The target is a DUF2218 domain-containing protein from Roseicella.

Target sequence: MPAPQSQGAQDQGAPNQEASAEARVPTAMAGRYLTQLCKHFGHRVPTGIEDGRGWIAFQGGGCTLETDGDSLVMRIAAEDAASLARLEEVAASHLQRFAFRETLQIAWQPVG

Starting binder, a 79-residue minibinder: SLFKGGILSESEAIAAMIDFVYYVKYSLLEIKKSNDKEEAREFVEYHRKQLAKDVPGHEHLVRKFDEKAKELLKEIMGL

Folding the sequences together gives this model.
Amino acid sequence: MPAPQSQGAQDQGAPNQEASAEARVPTAMAGRYLTQLCKHFGHRVPTGIEDGRGWIAFQGGGCTLETDGDSLVMRIAAEDAASLARLEEVAASHLQRFAFRETLQIAWQPVG
Amino acid sequence: SLFKGGILSESEAIAAMIDFVYYVKYSLLEIKKSNDKEEAREFVEYHRKQLAKDVPGHEHLVRKFDEKAKELLKEIMGL
Repeated sequence: MPAPQSQGAQDQGAPNQEASAEARVPTAMAGRYLTQLCKHFGHRVPTGIEDGRGWIAFQGGGCTLETDGDSLVMRIAAEDAASLARLEEVAASHLQRFAFRETLQIAWQPVG
Repeated sequence: SLFKGGILSESEAIAAMIDFVYYVKYSLLEIKKSNDKEEAREFVEYHRKQLAKDVPGHEHLVRKFDEKAKELLKEIMGL
């Protein structure tokens, strides 16, 4: 059974209780929402946007964002399942707030 | 993350108001790219309502948000 891979540095080699999830959100505004999310959270935590990909260094885990056609893909890798659930809600609620003119379908799927 | 239940302290409510100002700032910068002034006004009003719901008892902060949002609409959208 291959070990699960987390995004970012895998240099520690012993991720215990780590949990990861992905949400693929159909929207024609994916690039705009990616920018809004990363810039907004940048007043609280480290963030960046490079080559059309975004990242947010939340406490308790990290989130990456990218566009894939007409979808926003968000991936969270968190320290544990409780942190994952919390960060899923933080990311989804903020995304829905930016998307004030549309109803987004945000569904998190476990990864690995 | 959003705080559930209860009345926020003054410092928590200030942090919430500042957070909403950043929602507006970075959304208006994106809305400016299409110069959609109606969307800009609607976005501000939507978030004013959300802030008001989040900070009951701190109506002075909703007024402060209004001042900041007016400045941002002028600076970013020319309104």

All structures and binding outcomes described here are computed predictions, not measurements.

The first trial is F43W/Y46F, on the binder's second helix. F43 rests against the target's F98 and F100, and Y46 against F100. Predicted affinity falls sharply, so the starting design remains the incumbent. Both new rings keep those partners, though binder E39 loses its packing on F100. The larger tryptophan may crowd this aromatic patch, or the tyrosine hydroxyl may matter, but the pair cannot tell us which.

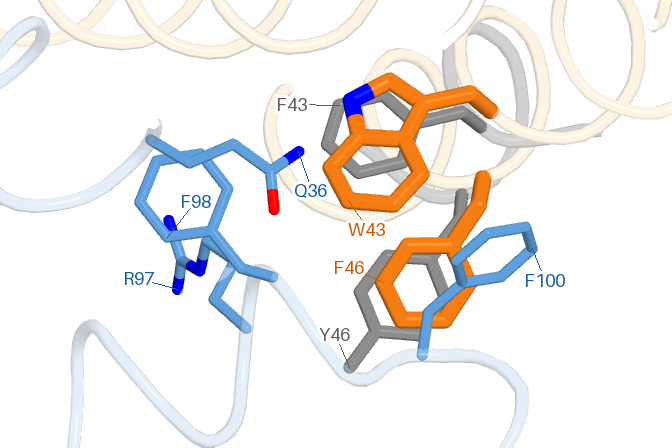
F43W/Y46F beside target Q36, R97, F98 and F100, with old side chains in gray, new ones in orange and target residues in blue. In every panel, a dashed line is a polar contact in that particular model; some don't hold up in repeat predictions, and the text doesn't count them.

Next comes S1N, at the binder's N-terminus, where the serine makes no lasting contact with the target. Computed binding goes down, and the mutation is dropped. The asparagine makes no lasting contact either, so the interface offers no explanation.

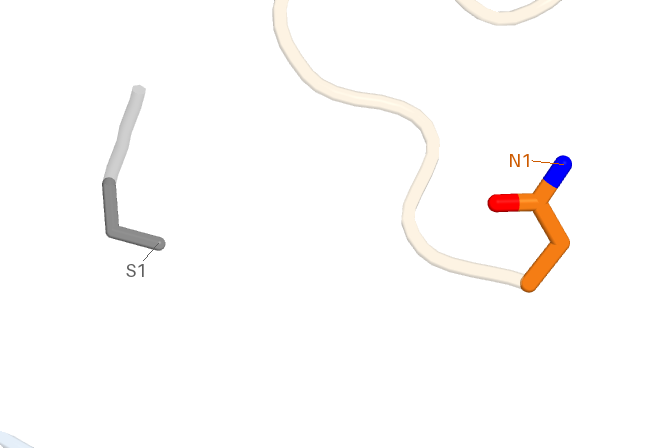
S1N, with the old binder overlaid on the new pose and no target residue near enough to draw.

F20Y adds a hydroxyl to a ring on the first helix that leans on target R97. Predicted affinity holds about level, and the incumbent stays. The tyrosine keeps the packing and adds a hydrogen bond to R97. Such a bond may gain little because both partners must give up bonds to water to form it.

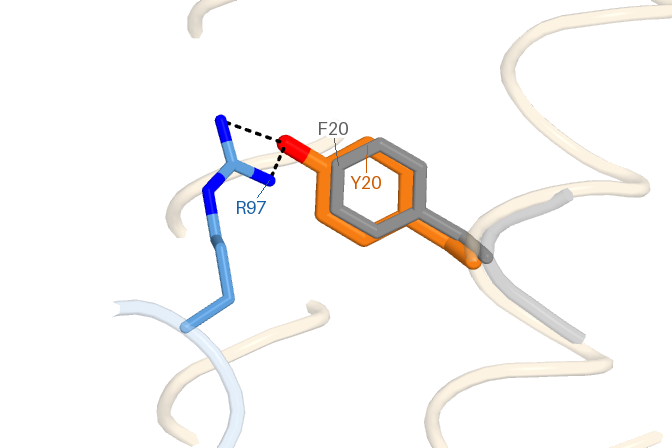
F20Y next to target R97.

S27G/H47Q changes both interface helices. S27 hydrogen-bonds to target Q36, while H47 lies against target R97 and bonds to its backbone. Computed binding goes up, making this the new incumbent. G27 only grazes Q36 and F98, Q47 keeps the backbone bond without the packing, and binder D36 loses its salt bridge to target R101. These losses do not explain the gain. Less bulk might let the helices settle better, but neither mutation can be credited separately.

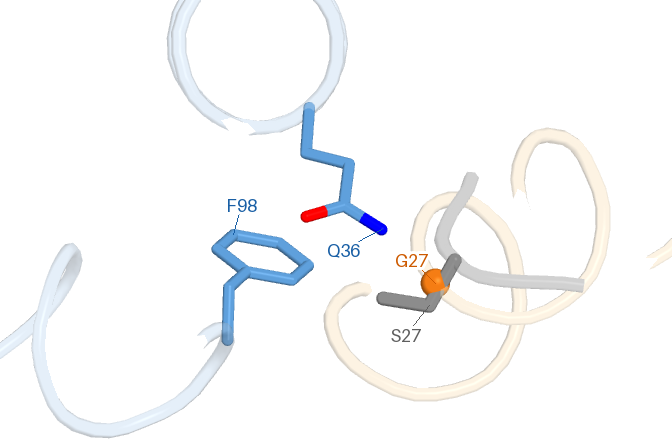
S27G near target Q36 and F98.

The following trial, S34D, replaces a first-helix serine that just brushes target R32. Predicted affinity rises, and D34 is carried forward. The aspartate forms a salt bridge with R32, the likely source of the gain on this positively charged surface. Elsewhere, binder D19 gains packing on target H40 and binder Q47 gains a hydrogen bond to target R97, while binder F20 slips off that arginine.

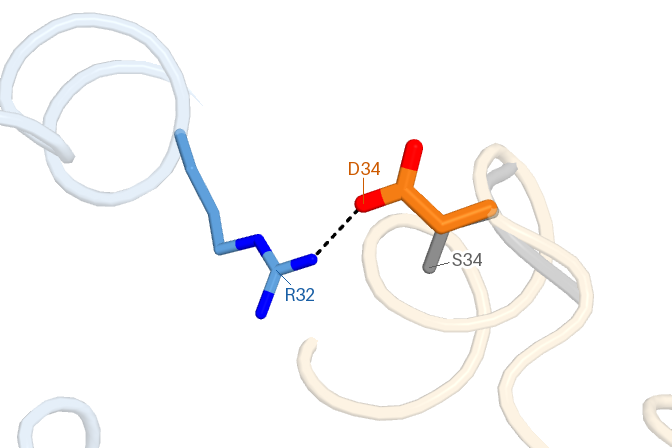
S34D beside target R32.

G27F/Q47Y puts rings at two positions with polar contacts. In the incumbent, the G27 backbone bonds to target Q36, and Q47 both packs against and hydrogen-bonds to target R97. Computed binding drops steeply, and the pair is discarded. F27 reaches target F100, and Y47 lies on R97 and bonds to the backbone of R97 and F98. However, binder D19 and Y23 lose contacts with target H40, and D19 also loses target H43. The added bulk plausibly pushes the first helix out of place.

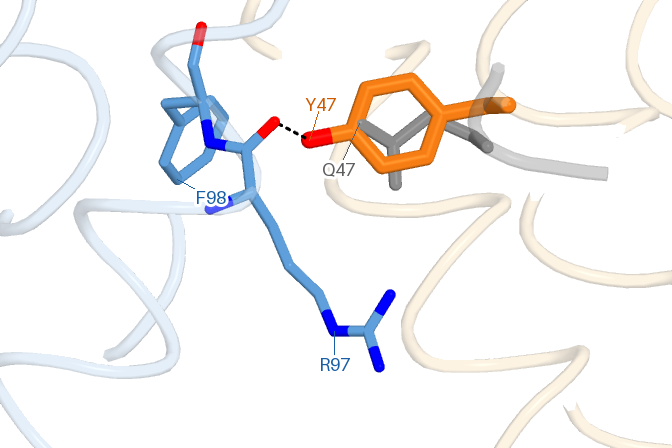
Q47Y with target R97 and F98.

E42I alters a second-helix glutamate that packs against target F100 and forms a salt bridge with R101. Predicted affinity falls a long way, so E42 stays. Isoleucine still touches F100 but cannot pair with the arginine. Because this mutation comes alone, it is good evidence that hydrophobic contact cannot stand in for the glutamate here.

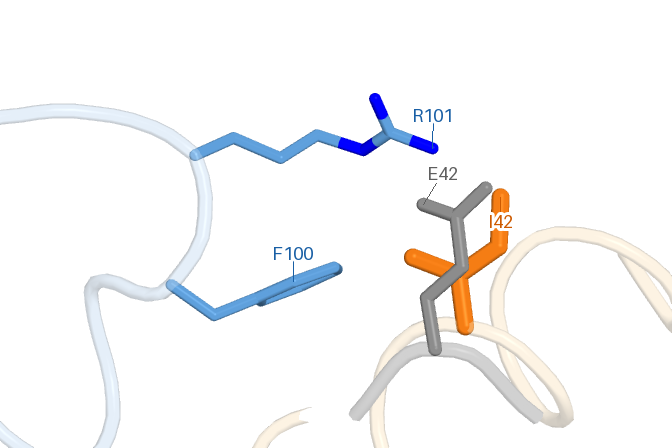
E42I facing target F100 and R101.

In Y22V/D54E, the binder's tyrosine starts out against target H40 and H43, and its aspartate in a salt bridge with target R97. Computed binding goes down, and the incumbent is unchanged. Both replacements keep their partners, but nearby contacts shuffle: binder Y23 loses its backbone bond to H40 and Q47 loses a bond to R97, while D19 trades packing on H40 for a hydrogen bond and F20 returns to R97. Valine may cover the histidines less well, or the longer acid may disturb the arginine.

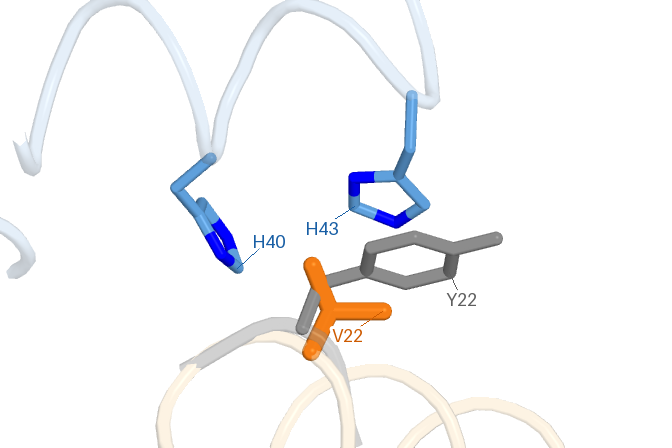
Y22V beside target H40 and H43.

Y23V/N35D pairs an interface position with a loop position. Binder Y23 sits among target H40, H94, R97 and F98, hydrogen-bonding to both histidines, whereas N35 has no stable contact. Predicted affinity rises, and this design becomes the incumbent. V23 still packs on H40, R97 and F98. Binder D19 gives up its bond to target H43, bonds to H40 and H94, and forms a salt bridge with R97, suggesting that the smaller valine makes room for it. D35 remains out of contact, though its charge could contribute from a distance.

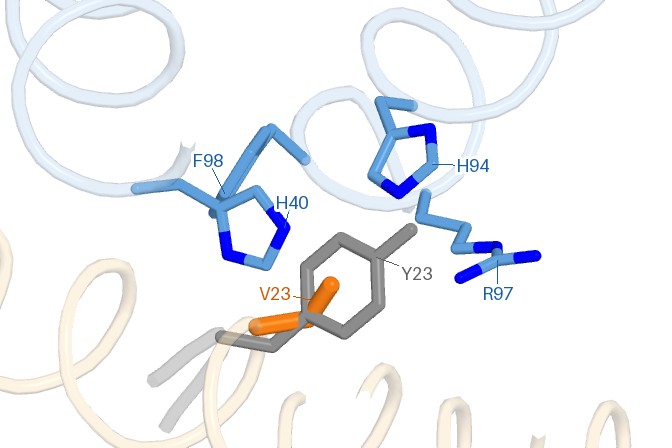
Y23V among target H40, H94, R97 and F98.

D19F swaps out that first-helix aspartate, with its links to target H40, H94 and R97. Computed binding goes down heavily, and D19 is retained. The phenylalanine touches the same residues but offers neither hydrogen bonds nor charge. Binder V23 loses its contact with R97, and although binder D54 picks up a salt bridge there, it does not make up the loss. This site appears to need a polar, preferably acidic, partner.

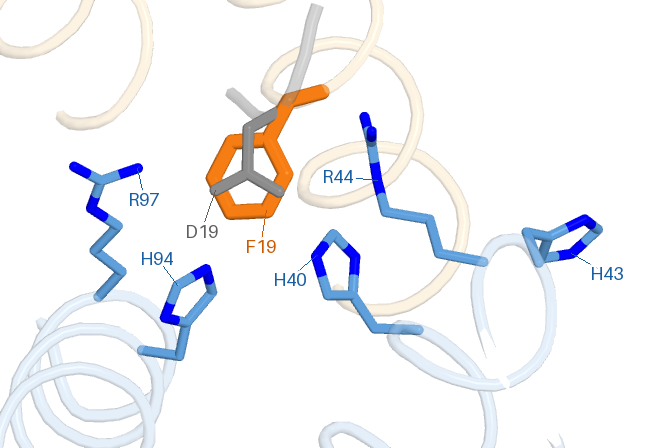
D19F surrounded by target H40, H43, R44, H94 and R97.

Then comes Y26A/E30V, on the first helix. Y26 lies against target K39 and H40, and E30 against R32, T35 and Q36. Predicted affinity is essentially unchanged, so the incumbent stands. A26 keeps its neighbors and adds target F98, while V30 keeps its own and adds K39. These positions seem to supply general packing that smaller side chains can also provide, although opposing effects could be cancelling.

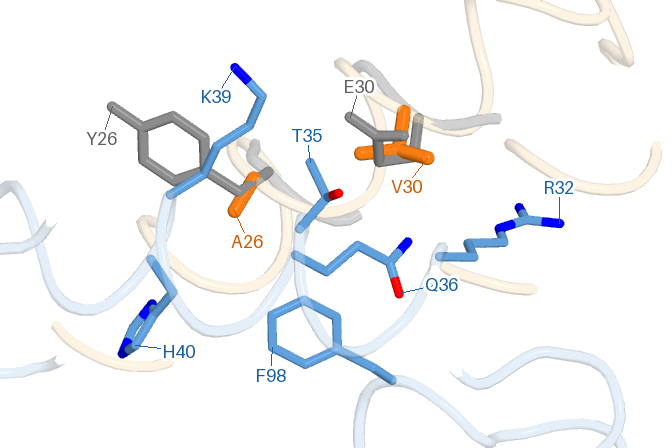
Y26A/E30V along target R32, T35, Q36, K39, H40 and F98.

E30M/E42D changes two binder glutamates, E30 against target R32, T35 and Q36, and E42 against F100 and R101. Computed binding goes down, and neither mutation is kept. M30 no longer touches T35. D42 preserves the salt bridge but loses F100, and binder E39 loses its own bridge to R101. Charge alone may be insufficient at position 42, with the glutamate's length also counting, though the methionine could share the blame.

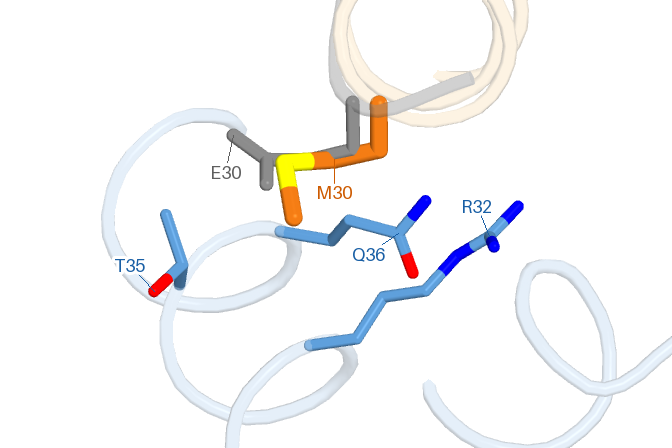
E30M next to target R32, T35 and Q36.

V23Y/E59P restores the tyrosine where valine packs on target H40, R97 and F98, and puts proline in the third helix, where E59 has no steady target contact. Predicted affinity falls, leaving the incumbent in place. Y23 recovers its bonds to target H40 and H94, but binder D19 loses its salt bridge to R97, which pairs with binder D54 instead. That fits the idea that tyrosine gets in the way of D19. Proline, also out of contact, could separately be straining its helix.

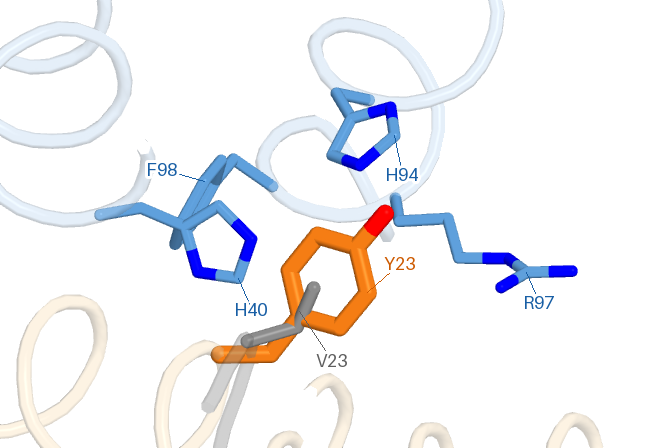
V23Y among target H40, H94, R97 and F98.

With Y22H/E42F, the binder residues replaced are a tyrosine resting on target H43 and the glutamate that engages F100 and R101. Computed binding goes down by a wide margin, and the pair is set aside. H22 still touches H43, and F42 packs on F100 and R101 without a salt bridge. Binder E39 also loses its bridge to target R32, and binder F43 leaves target F98. The result echoes E42I, though the histidine's share is unknown.

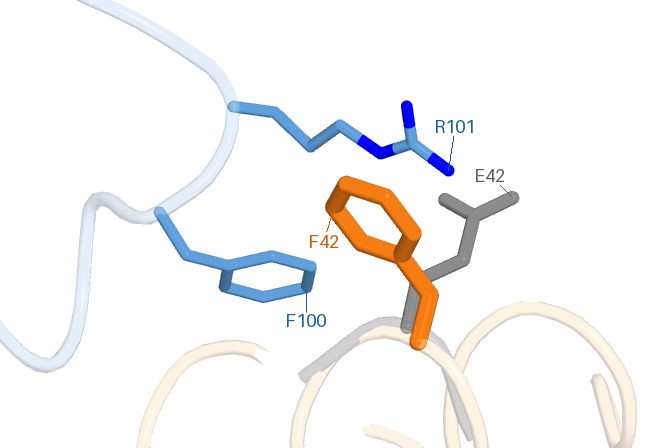
E42F against target F100 and R101.

E39D/E42N shortens two second-helix side chains. Both glutamates pack on target F100 and pair with R101, and E39 also pairs with R32. Predicted affinity falls, so both glutamates stay. D39 holds on to F100 and R101 but loses R32, while the neutral N42 only skims F100. Glutamate probably supplies both the reach and the charge that these arginines call for.

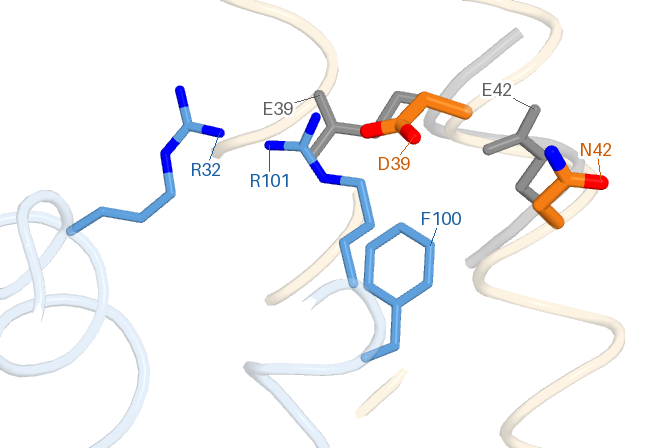
E39D/E42N near target R32, F100 and R101.

F20W enlarges the binder ring that rests on target R97. Computed binding hardly moves, and the incumbent keeps F20. Tryptophan packs on the same arginine and finds no new partner. Together with F20Y, this suggests that any of these aromatic rings serves about equally well.

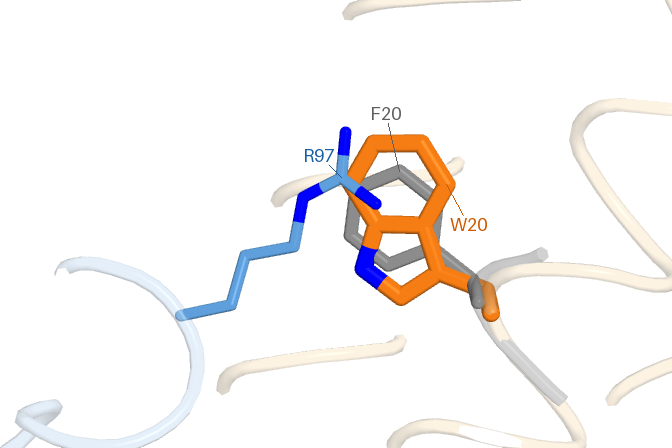
F20W beside target R97.

The best design overall carries Y23V/S27G/S34D/N35D/H47Q. Its predicted affinity is far above that of the starting binder, and its interface is modelled with confidence.

Final binder: SLFKGGILSESEAIAAMIDFVYVVKYGLLEIKKDDDKEEAREFVEYQRKQLAKDVPGHEHLVRKFDEKAKELLKEIMGL

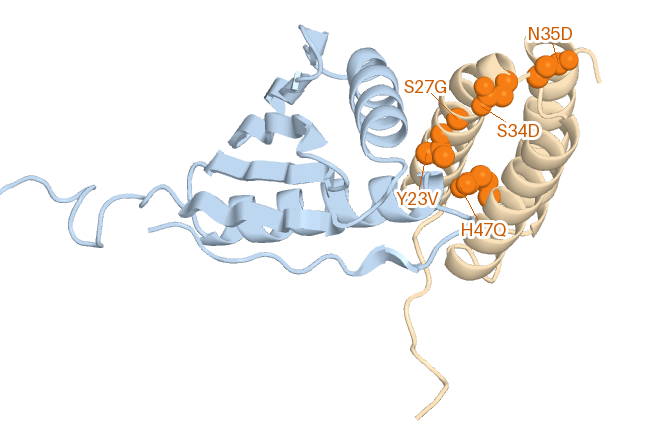
The final complex, with the target in pale blue, the binder in pale orange and side chains that differ from the start as orange spheres.

For this target, the predictions favor well-placed acids around a patch of hydrophobic packing. The best-supported binder positions are D19, which engages target H40, H94 and R97, and E42, which spans target F100 and R101. Binder E39 appears to need its full length to pair with both R32 and R101. An aspartate at binder position 34 also helps predicted binding, although its bridge to R32 is not a steady feature of the final model.

Between the acids, the predictions favor keeping binder F43 and Y46 on the target's F98/F100 patch and Y22 on target H43. They lean toward valine at binder position 23, glycine at 27 and glutamine at 47, where it bonds to the backbone of target R97, though all of these were tested only in pairs. Position 20 accepts different aromatic rings, and 26 and 30 tolerate smaller side chains together. The changes to avoid are hydrophobic replacements at 19 or 42, shortening the glutamates at 39 and 42, and placing rings at both 27 and 47.